Designing a minibinder against a SiaC family regulatory phosphoprotein domain

A methionine sits in the middle of this site, offering a greasy patch on a largely helical surface with threonines, serines, a lysine and clusters of acidic residues around it. The target is a SiaC family regulatory phosphoprotein domain-containing protein from unclassified Bacteroidota, and the sequence may be just one domain of it. Every structure and binding effect here is a model prediction, and none comes from experiment.

Target sequence: MENLIYKSTKSTPDINLDATNNLIEISGQSYPEDSTTFYQPVFSWIKEYLTQATSKVNVKFKLVYLNTSSSKCVMTILDMLEDAHAEGKEIVVNWHYDSENDAALESGEDFREDLDLNFNLVED

Starting binder, 64 residues: QISKVDARWLHRIAKRISSGEFENDPISRKDLEEIARLYREYRGFRGEFSGDDLFLSALRKVEQ

A model of the two together, with the target as the first chain:
Amino acid sequence: MENLIYKSTKSTPDINLDATNNLIEISGQSYPEDSTTFYQPVFSWIKEYLTQATSKVNVKFKLVYLNTSSSKCVMTILDMLEDAHAEGKEIVVNWHYDSENDAALESGEDFREDLDLNFNLVED
Amino acid sequence: QISKVDARWLHRIAKRISSGEFENDPISRKDLEEIARLYREYRGFRGEFSGDDLFLSALRKVEQ
């Protein structure tokens, strides 16, 4: 399947979805006017990828800021990953944050709570 | 019926209200309307949860 690559804008993150390297990367900040519309192609790609994935899936988040609607979109992605993990897929999520960014760390801690997933908080 | 994602999202919002986090990073009106809709459905099934009084007060202002 083809890669999905979005270059960041002021209000949207960098997206790098690479089936060949088993990589799901989302980084930057996210406050688009319509989060559901922005993330819909990302949801569709991940859903299809997870039906085919046979190798370890490497997921990286480095999110400096998320608005409330984008946080729901991140939860939707994590829900798909958790479901795939429950089906036996090997998935590692690395939530990166800068040491001075307390809000990014707290967001990662909040997202990790209640997930049955290999979810690591990674200080940069 | 409320989805797993919707329930987790509401719980995250309730935790942030309890911590006072939205005082410095307000939620958009569009998001507040969706939260209010889901919260009424959630309370119909689950009852109250932590932070309800502050959360309901914020939501009522949007609905006015």
């Amino acid at each position: 399947m083809e890669n999905l690559i979005y270059k960041s804008t002021k209000s949207t993150p960098d997206i790098n979805l690479d089936a060949t390297n088993n990589l799901i990367e989302i980084s930057g900040q996210s406050y688009p006017e319509d989060s559901t519309t922005f993330y819909q192609p990302v949801f569709s790609w991940i859903k299809e990828y997870l039906t085919q994935a046979t190798s370890k899936v490497n997921v990286k988040f480095k999110l400096v800021y998320l608005n409330t609607s984008s946080s729901k979109c991140v939860m939707t992605i994590l829900d798909m990953l958790e479901d795939a993990h429950a089906e036996g897929k090997e998935i590692v999520v690395n939530w990166h944050y800068d040491s001075e960014n307390d809000a990014a760390l707290e967001s990662g801690e909040d997202f990790r709570e209640d997930l049955d997933l290999n979810f690591n908080l990674v200080e940069d | 019926q409320i989805s797993k994602v919707d329930a987790r999202w509401l719980h995250r919002i309730a935790k942030r209200i309890s911590s006072g986090e939205f005082e410095n990073d307000p939620i958009s009106r569009k998001d507040l309307e969706e939260i209010a809709r889901l919260y009424r459905e959630y309370r119909g099934f689950r009852g109250e949860f932590s932070g309800d009084d502050l959360f309901l007060s914020a939501l009522r202002k949007v609905e006015q």

The binder lays its first helix across the site, with further contacts from the following loop and second helix. All mutations are in the binder, and each design is built from and compared with the best design so far.

Design 1. Isoleucine in place of Trp9, tyrosine in place of Lys15 and leucine in place of Asp25 probably impair binding severely. No reliable pose emerges, so only the old contacts offer clues. Trp9 lies against target Thr68, Lys72 and Met75 and hydrogen-bonds to Ser71 and the Thr68 backbone, which isoleucine's side chain cannot do. Lys15 pairs with target Asp110 and Glu113, and Asp25 hydrogen-bonds to target Tyr65. Any of these losses could matter.

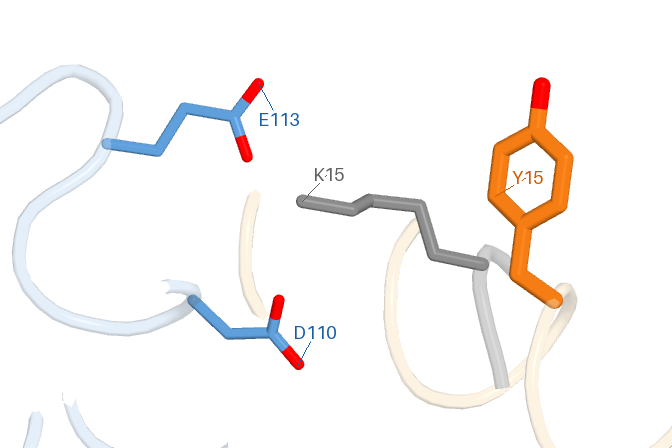
Tyrosine in place of Lys15, laid onto the earlier pose near Asp110 and Glu113, with the old side chain gray, the new one orange and target residues blue. In every panel, a dashed line is a polar contact in that particular model; the discussion ignores those that don't recur across predictions.

Design 2. Lysine in place of Val5, with glutamate in place of Asp31, appears in the model to weaken binding greatly. The variant has no trustworthy pose. Val5 nestles among target Lys72, Met75, Thr76 and Asp79, where a long, charged side chain may fit poorly. Asp31, on the second helix, rests on target Thr68 and Ser69 and hydrogen-bonds to the latter's backbone.

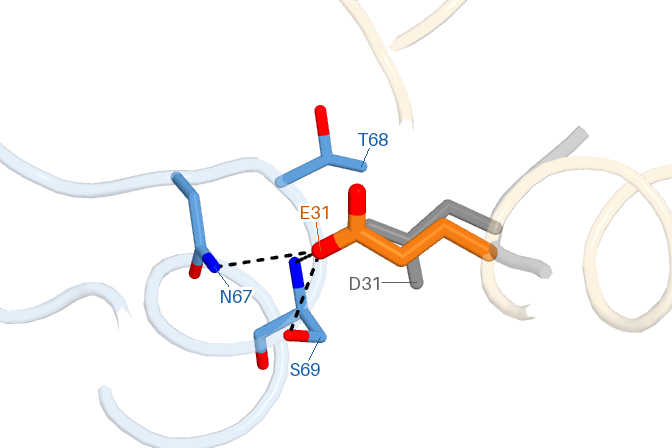
Glutamate in place of Asp31, beside target Asn67, Thr68 and Ser69.

Design 3. With arginine in place of His11 and leucine in place of Arg12, the binder is predicted to engage the target more strongly than the starting design does. Position 11 makes no lasting contact either way. Arg12 lies against target Ser71, Met75 and Phe111 and hydrogen-bonds to Ser107; leucine gives up the serine contacts and sits on Met75, Asp110 and Phe111, a partly hydrophobic patch that plausibly suits it. Binder Arg8 also takes over from Trp9 in touching Met75. Both mutations carry forward.

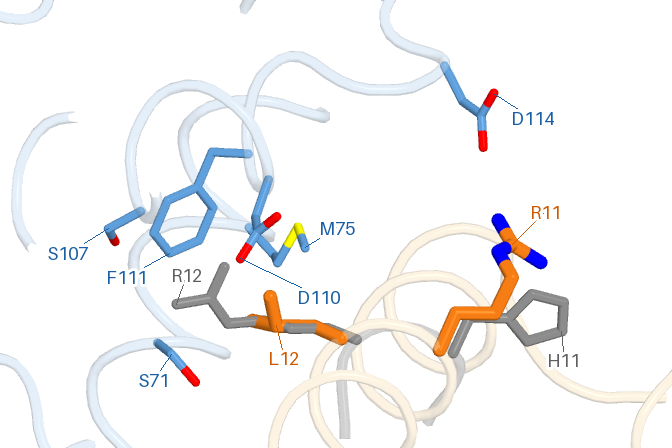
Leucine in place of Arg12 and arginine in place of His11, with target Met75, Ser107, Asp110, Phe111 and Asp114.

Design 4. Predicted binding with tyrosine in place of Lys4 and arginine in place of Val5 trails far behind that of the best design so far. The model cannot place this variant with confidence. Tyrosine cannot reproduce Lys4's salt bridges to target Asp79, Glu82 and Asp83, and arginine may crowd the valine's seat while bringing positive charge near target Lys72.

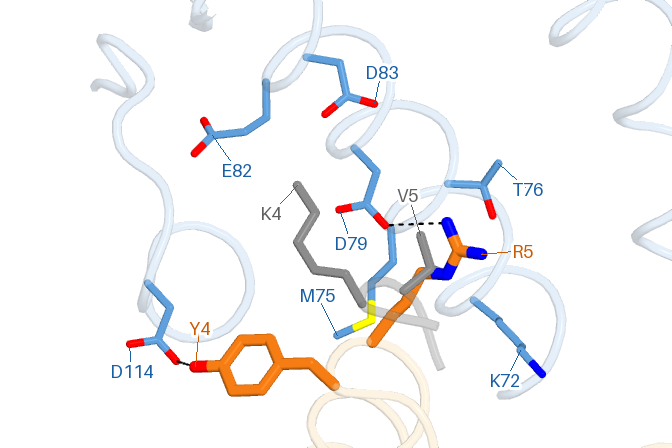
Arginine in place of Val5 and tyrosine in place of Lys4, near target Lys72, Met75, Asp79, Glu82 and Asp83.

Design 5. Against the best design so far, alanine in place of both Arg11 and Glu34 loses on predicted affinity. Glu34, on the second helix, forms a salt bridge with target Lys72 that alanine cannot make. That is the visible explanation, although Arg11 could contribute without a steady contact of its own.

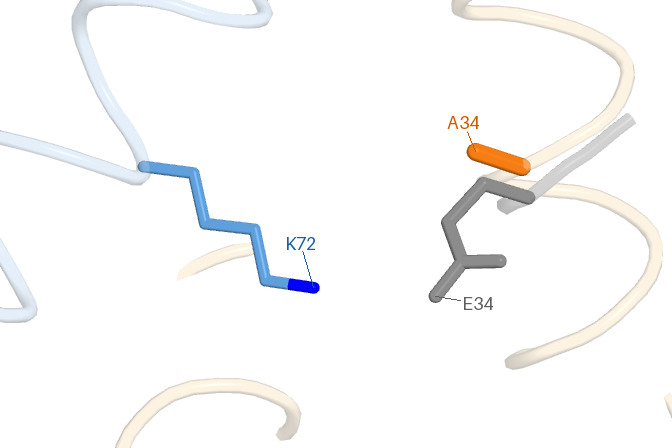
Alanine in place of Glu34, near target Lys72.

Design 6. Histidine in place of Asp31 and glutamine in place of Glu34 probably impair binding a great deal. His31 only grazes target Thr68 and loses the hydrogen bond to the Ser69 backbone, while Gln34 brushes target Lys72 with no salt bridge. Removing both negative charges seems to loosen the second helix's hold.

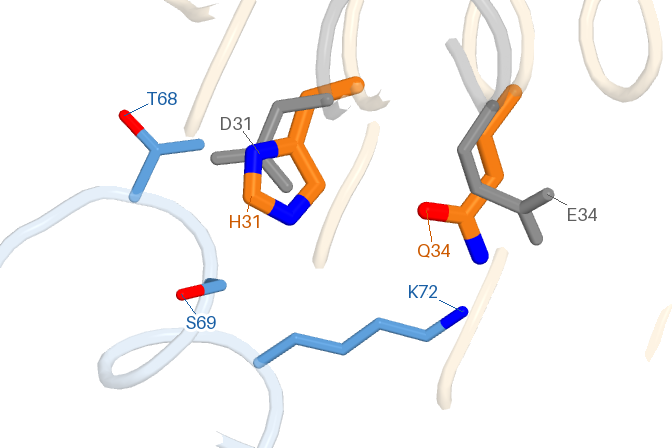
Histidine in place of Asp31 and glutamine in place of Glu34, with target Thr68, Ser69 and Lys72.

Design 7. Lysine in place of Ile27, with glutamate in place of Asp31, appears to reduce modelled binding. Ile27 reaches from the loop to rest on target Thr68, which lysine hardly touches. Glu31 keeps the Ser69 backbone bond and adds one to its side chain, but also leaves Thr68. Elsewhere the binder's Arg16 and Asp25 lose their bonds to target Asp110 and Tyr65. New contacts, including binder Arg11 with target Asp114, apparently do not make up for the losses.

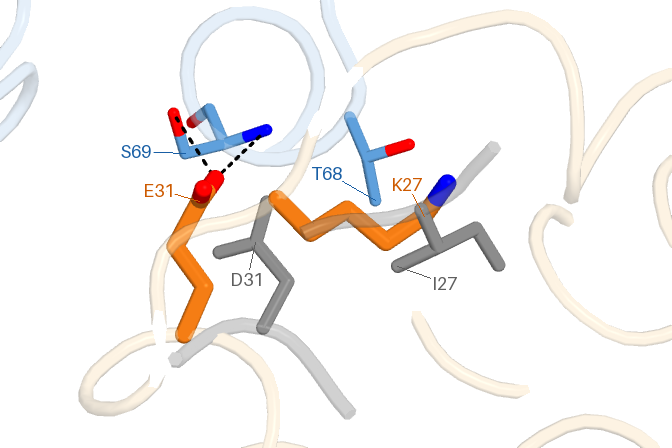
Glutamate in place of Asp31 and lysine in place of Ile27, beside target Thr68 and Ser69.

Design 8. With tyrosine in place of Leu12, leucine in place of Ile17 and histidine in place of Phe49, the binder is expected to engage the target less strongly than the best design so far. Tyr12 keeps leucine's partners, adds target Ser71 and hydrogen-bonds to Ser107, so its contacts do not explain the drop. Positions 17 and 49 make no steady target contact, and changing them might disturb the binder's own fold.

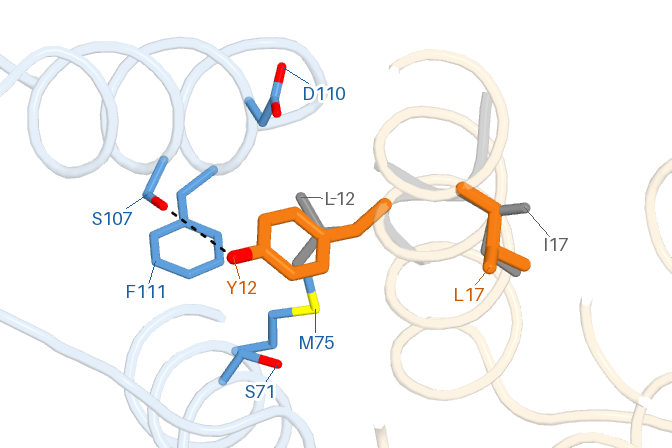
Tyrosine in place of Leu12 and leucine in place of Ile17, with target Ser71, Met75, Ser107, Asp110 and Phe111.

Design 9. Computed binding with glutamate in place of Asp31 and histidine in place of Leu38 falls far short of that of the best design so far. Here Glu31 loses target Ser69 and only skims Thr68, and His38 lacks even leucine's faint contact with target Lys72. The binder's Val5, Leu12 and Asp25 each lose some packing too, suggesting that a polar residue at 38 may unsettle how the helices sit.

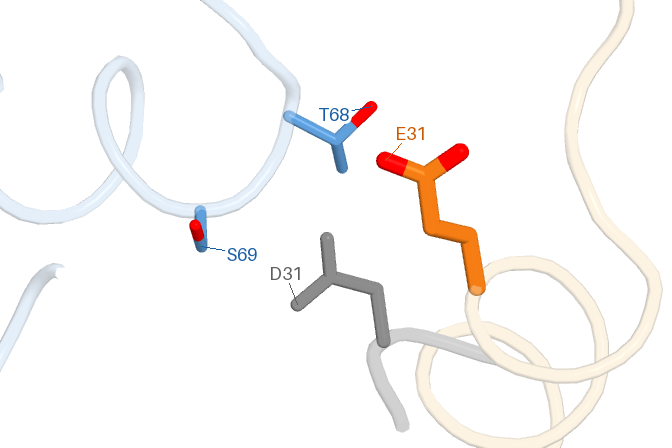
Glutamate in place of Asp31, near target Thr68 and Ser69.

Design 10. Against the best design so far, glutamate in place of Lys4, tyrosine in place of Asp6 and glutamate in place of Lys15 lose heavily on predicted affinity. No dependable pose is found. Both lysines face acidic target clusters, Asp79, Glu82 and Asp83 at one end and Asp110 and Glu113 at the other, so reversing their charges should turn attraction into repulsion. Tyrosine also forfeits Asp6's salt bridge with target Lys72.

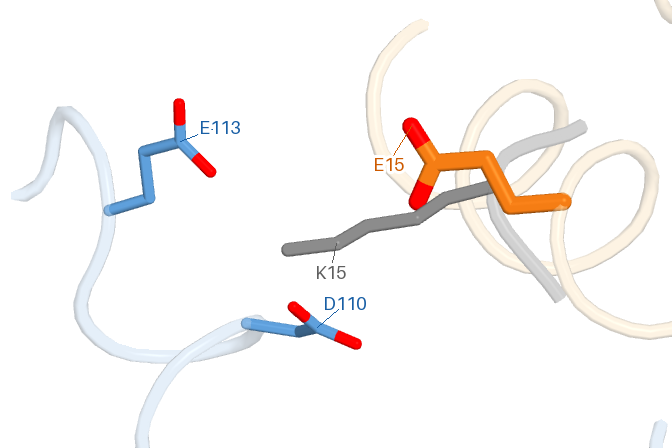
Glutamate in place of Lys15, near target Asp110 and Glu113.

Design 11. Glutamate in place of Asp6 and isoleucine in place of Leu12 probably impair binding. Both look conservative, yet Glu6 scarcely reaches target Lys72 and loses the salt bridge, while Ile12 keeps target Asp110 and Phe111 but misses Met75. Binder Val5 also slips off Lys72. Side-chain length and branching seem to matter even when charge and hydrophobicity are preserved.

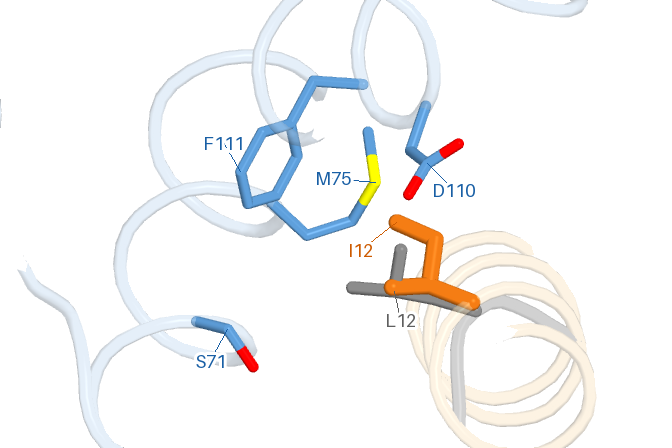
Isoleucine in place of Leu12, with target Ser71, Met75, Asp110 and Phe111.

Design 12. Methionine in place of Ile27, with glutamate in place of Asp31, appears to have essentially no effect on predicted binding. Met27 rests on target Thr68 as isoleucine does, and Glu31 lies against Thr68 and Ser69, hydrogen-bonding to both backbones and the serine side chain. Glutamate is therefore tolerable in this setting, which points toward its companion mutations as the trouble in designs 2, 7 and 9. Neither mutation is kept.

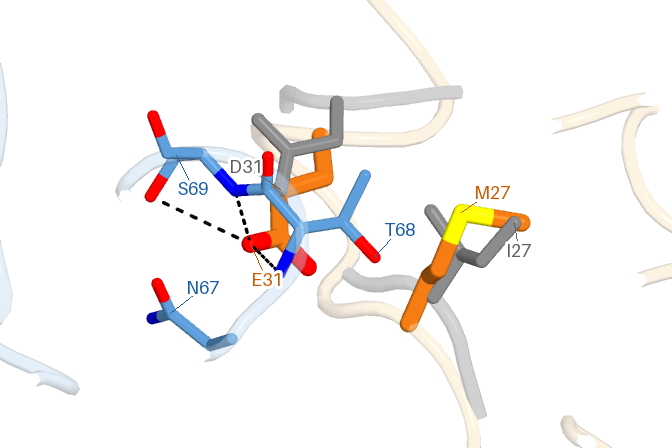
Glutamate in place of Asp31 and methionine in place of Ile27, beside target Asn67, Thr68 and Ser69.

Design 13. With isoleucine in place of Ala7, arginine in place of Ser19 and histidine in place of Phe22, the binder is predicted to engage the target more strongly than the best design so far. Ser19 has no steady partner, whereas arginine reaches target Glu106 and Asp110 with salt bridges. That plausibly helps, though binder Lys15 loses its bridge to Asp110 and Leu12 its contact with target Met75. Ile7 stays off the target, and His22 gives up a faint touch on target Thr68. The credit cannot be divided, and all three carry forward.

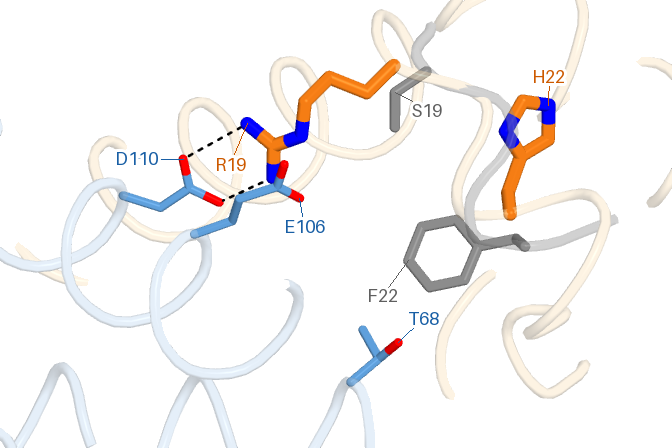
Arginine in place of Ser19 and histidine in place of Phe22, with target Thr68, Glu106 and Asp110.

Design 14. Modelled binding with asparagine in place of Lys4, glutamine in place of Ile27 and threonine in place of Asp31 trails that of the best design so far. Short, neutral Asn4 loses the acidic cluster around target Glu82. Gln27 leaves target Thr68 and just brushes target Glu33, while Thr31 keeps Thr68 but loses Ser69. Each mutation gives up a contact, so the cost may be shared.

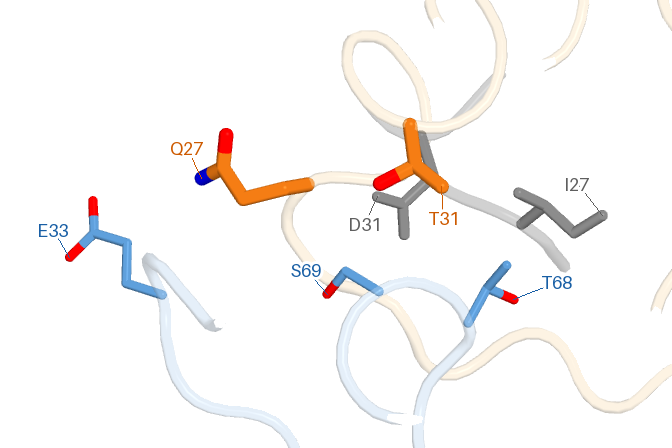
Threonine in place of Asp31 and glutamine in place of Ile27, with target Glu33, Thr68 and Ser69.

Design 15. Against the best design so far, valine in place of Arg16, leucine in place of Glu21 and serine in place of Asp31 lose on computed affinity. Leu21 removes a negative charge near target Glu106, which ought to help. However, Ser31 retains only target Thr68, dropping the Ser69 backbone bond, and Val16 loses arginine's light contact with target Leu66 and Asp110. Those losses may outweigh any relief.

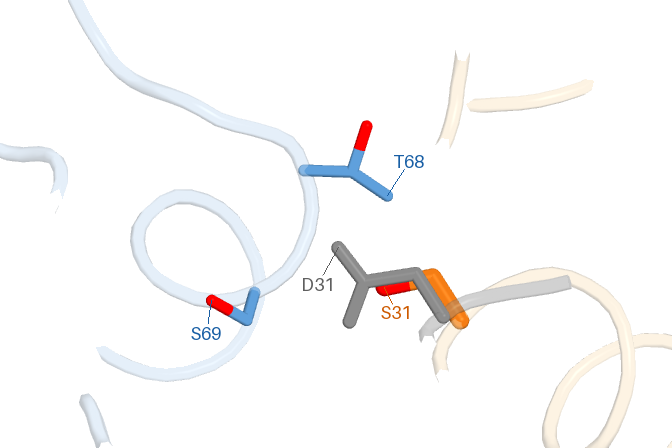
Serine in place of Asp31, beside target Thr68 and Ser69.

Design 16. Arginine in place of Asn24 and leucine in place of Ala58 probably improve binding. Neither position, in the loop and third helix respectively, makes a steady target contact before or after, although binder Lys15 regains its salt bridge with target Asp110. The contacts explain little; extra positive charge or a steadier fold are only guesses. Both mutations carry forward.

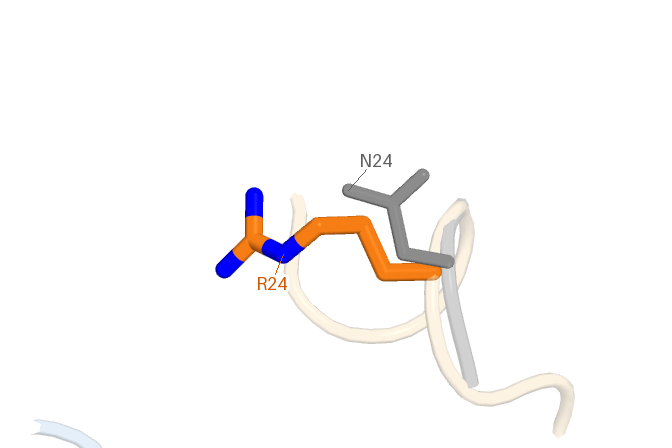
Arginine in place of Asn24, with no target residue close enough to be drawn.

Design 17. Methionine in place of Val5, with tyrosine in place of Ile13, appears in the model to impair binding badly. Met5 keeps target Met75 and Asp79 but loses Lys72 and Thr76, while Tyr13 still touches target Thr68. Binder Trp9 comes off Thr68 and binder Asp6 loses its salt bridge to Lys72. Despite some new contacts, the bulkier side chains seem to push the first helix out of position.

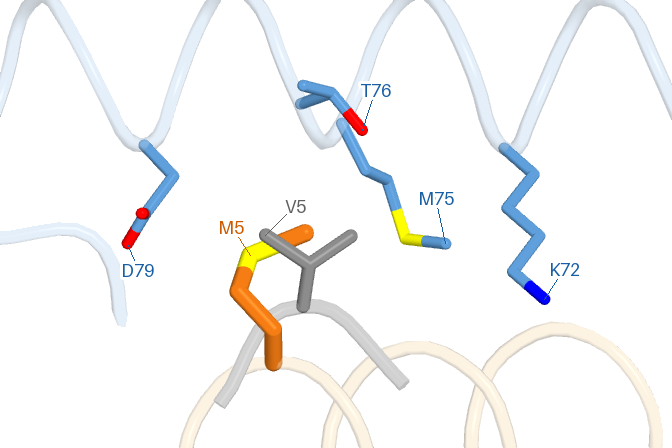
Methionine in place of Val5, among target Lys72, Met75, Thr76 and Asp79.

Design 18. With alanine in place of Val5, phenylalanine in place of Trp9 and arginine in place of Leu12, the binder is predicted to engage the target far less strongly than the best design so far. The pose is too uncertain to read. Alanine would underfill the valine's seat, and phenylalanine lacks the ring NH with which tryptophan can hydrogen-bond near target Thr68 and Ser71. The starting design docks with Arg12, so that reversion alone is unlikely to explain the lost pose.

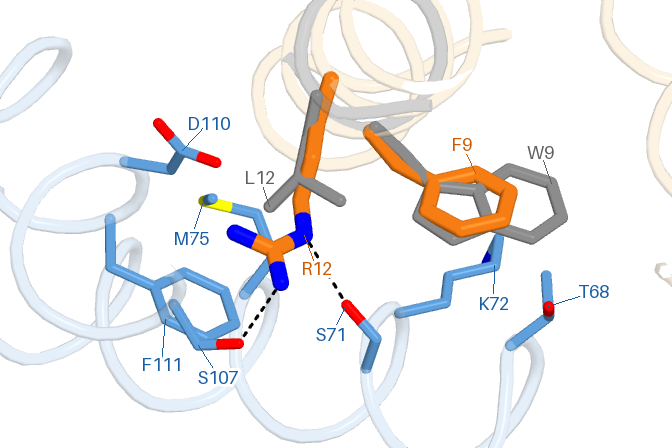
Arginine in place of Leu12 and phenylalanine in place of Trp9, with target Thr68, Ser71, Lys72, Met75 and Phe111.

Design 19. Predicted binding with leucine in place of both Val5 and Ile13, plus glutamate in place of Asp25, lags far behind that of the best design so far. Leu5 loses target Lys72, and neighbouring Lys4 loses its salt bridges to target Asp79, Glu82 and Asp83, as though the larger residue lifts that end of the helix. Leu13 still meets target Thr68, while Glu25 touches target Tyr65 without the hydrogen bond.

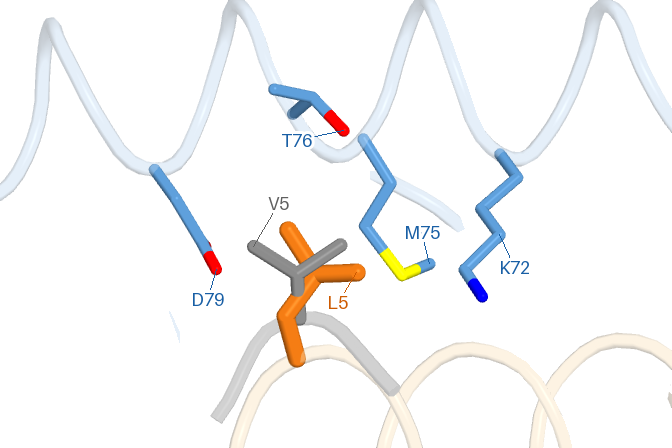
Leucine in place of Val5, among target Lys72, Met75, Thr76 and Asp79.

The best overall is design 16, which has a confidently modelled interface and is predicted to bind far better than the start. It carries Ile7, Arg11, Leu12, Arg19, His22, Arg24 and Leu58.

Final binder: QISKVDIRWLRLIAKRISRGEHERDPISRKDLEEIARLYREYRGFRGEFSGDDLFLSLLRKVEQ

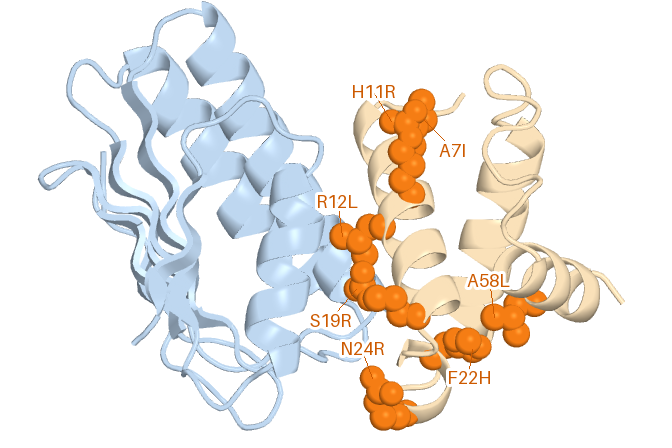
The final complex, with the target pale blue, the binder pale orange and side chains that differ from the start as orange spheres.

For this target, the predictions favor a helix with a hydrophobic centre and positive charge at both ends. The centre takes compact Val5 against target Lys72, Met75, Thr76 and Asp79, Trp9 for packing and hydrogen bonds around target Thr68 and Ser71, Leu12 on target Met75 and Phe111, and Ile13 on Thr68. Every design that changes Val5 or Trp9 fares far worse in the predictions, though always with other mutations present.

For charge, they favor binder Lys4 and Arg8 facing the target's acids around Asp79 and Glu82, binder Lys15, Arg16 and Arg19 around target Asp110, and the short Asp6 opposite target Lys72. Binder Glu34 also pairs with Lys72 early on, but not in the final interface. Beyond the first helix, they favor Asp25 at target Tyr65, isoleucine or methionine at 27 against target Thr68, and an acidic residue at 31 that bonds to the target's Ser69 backbone.

The predictions argue against resizing Val5, removing or reversing the charges facing the acidic clusters, and putting polar residues at 27. Even conservative swaps deserve caution, since several coincide with lost contacts at neighbouring positions.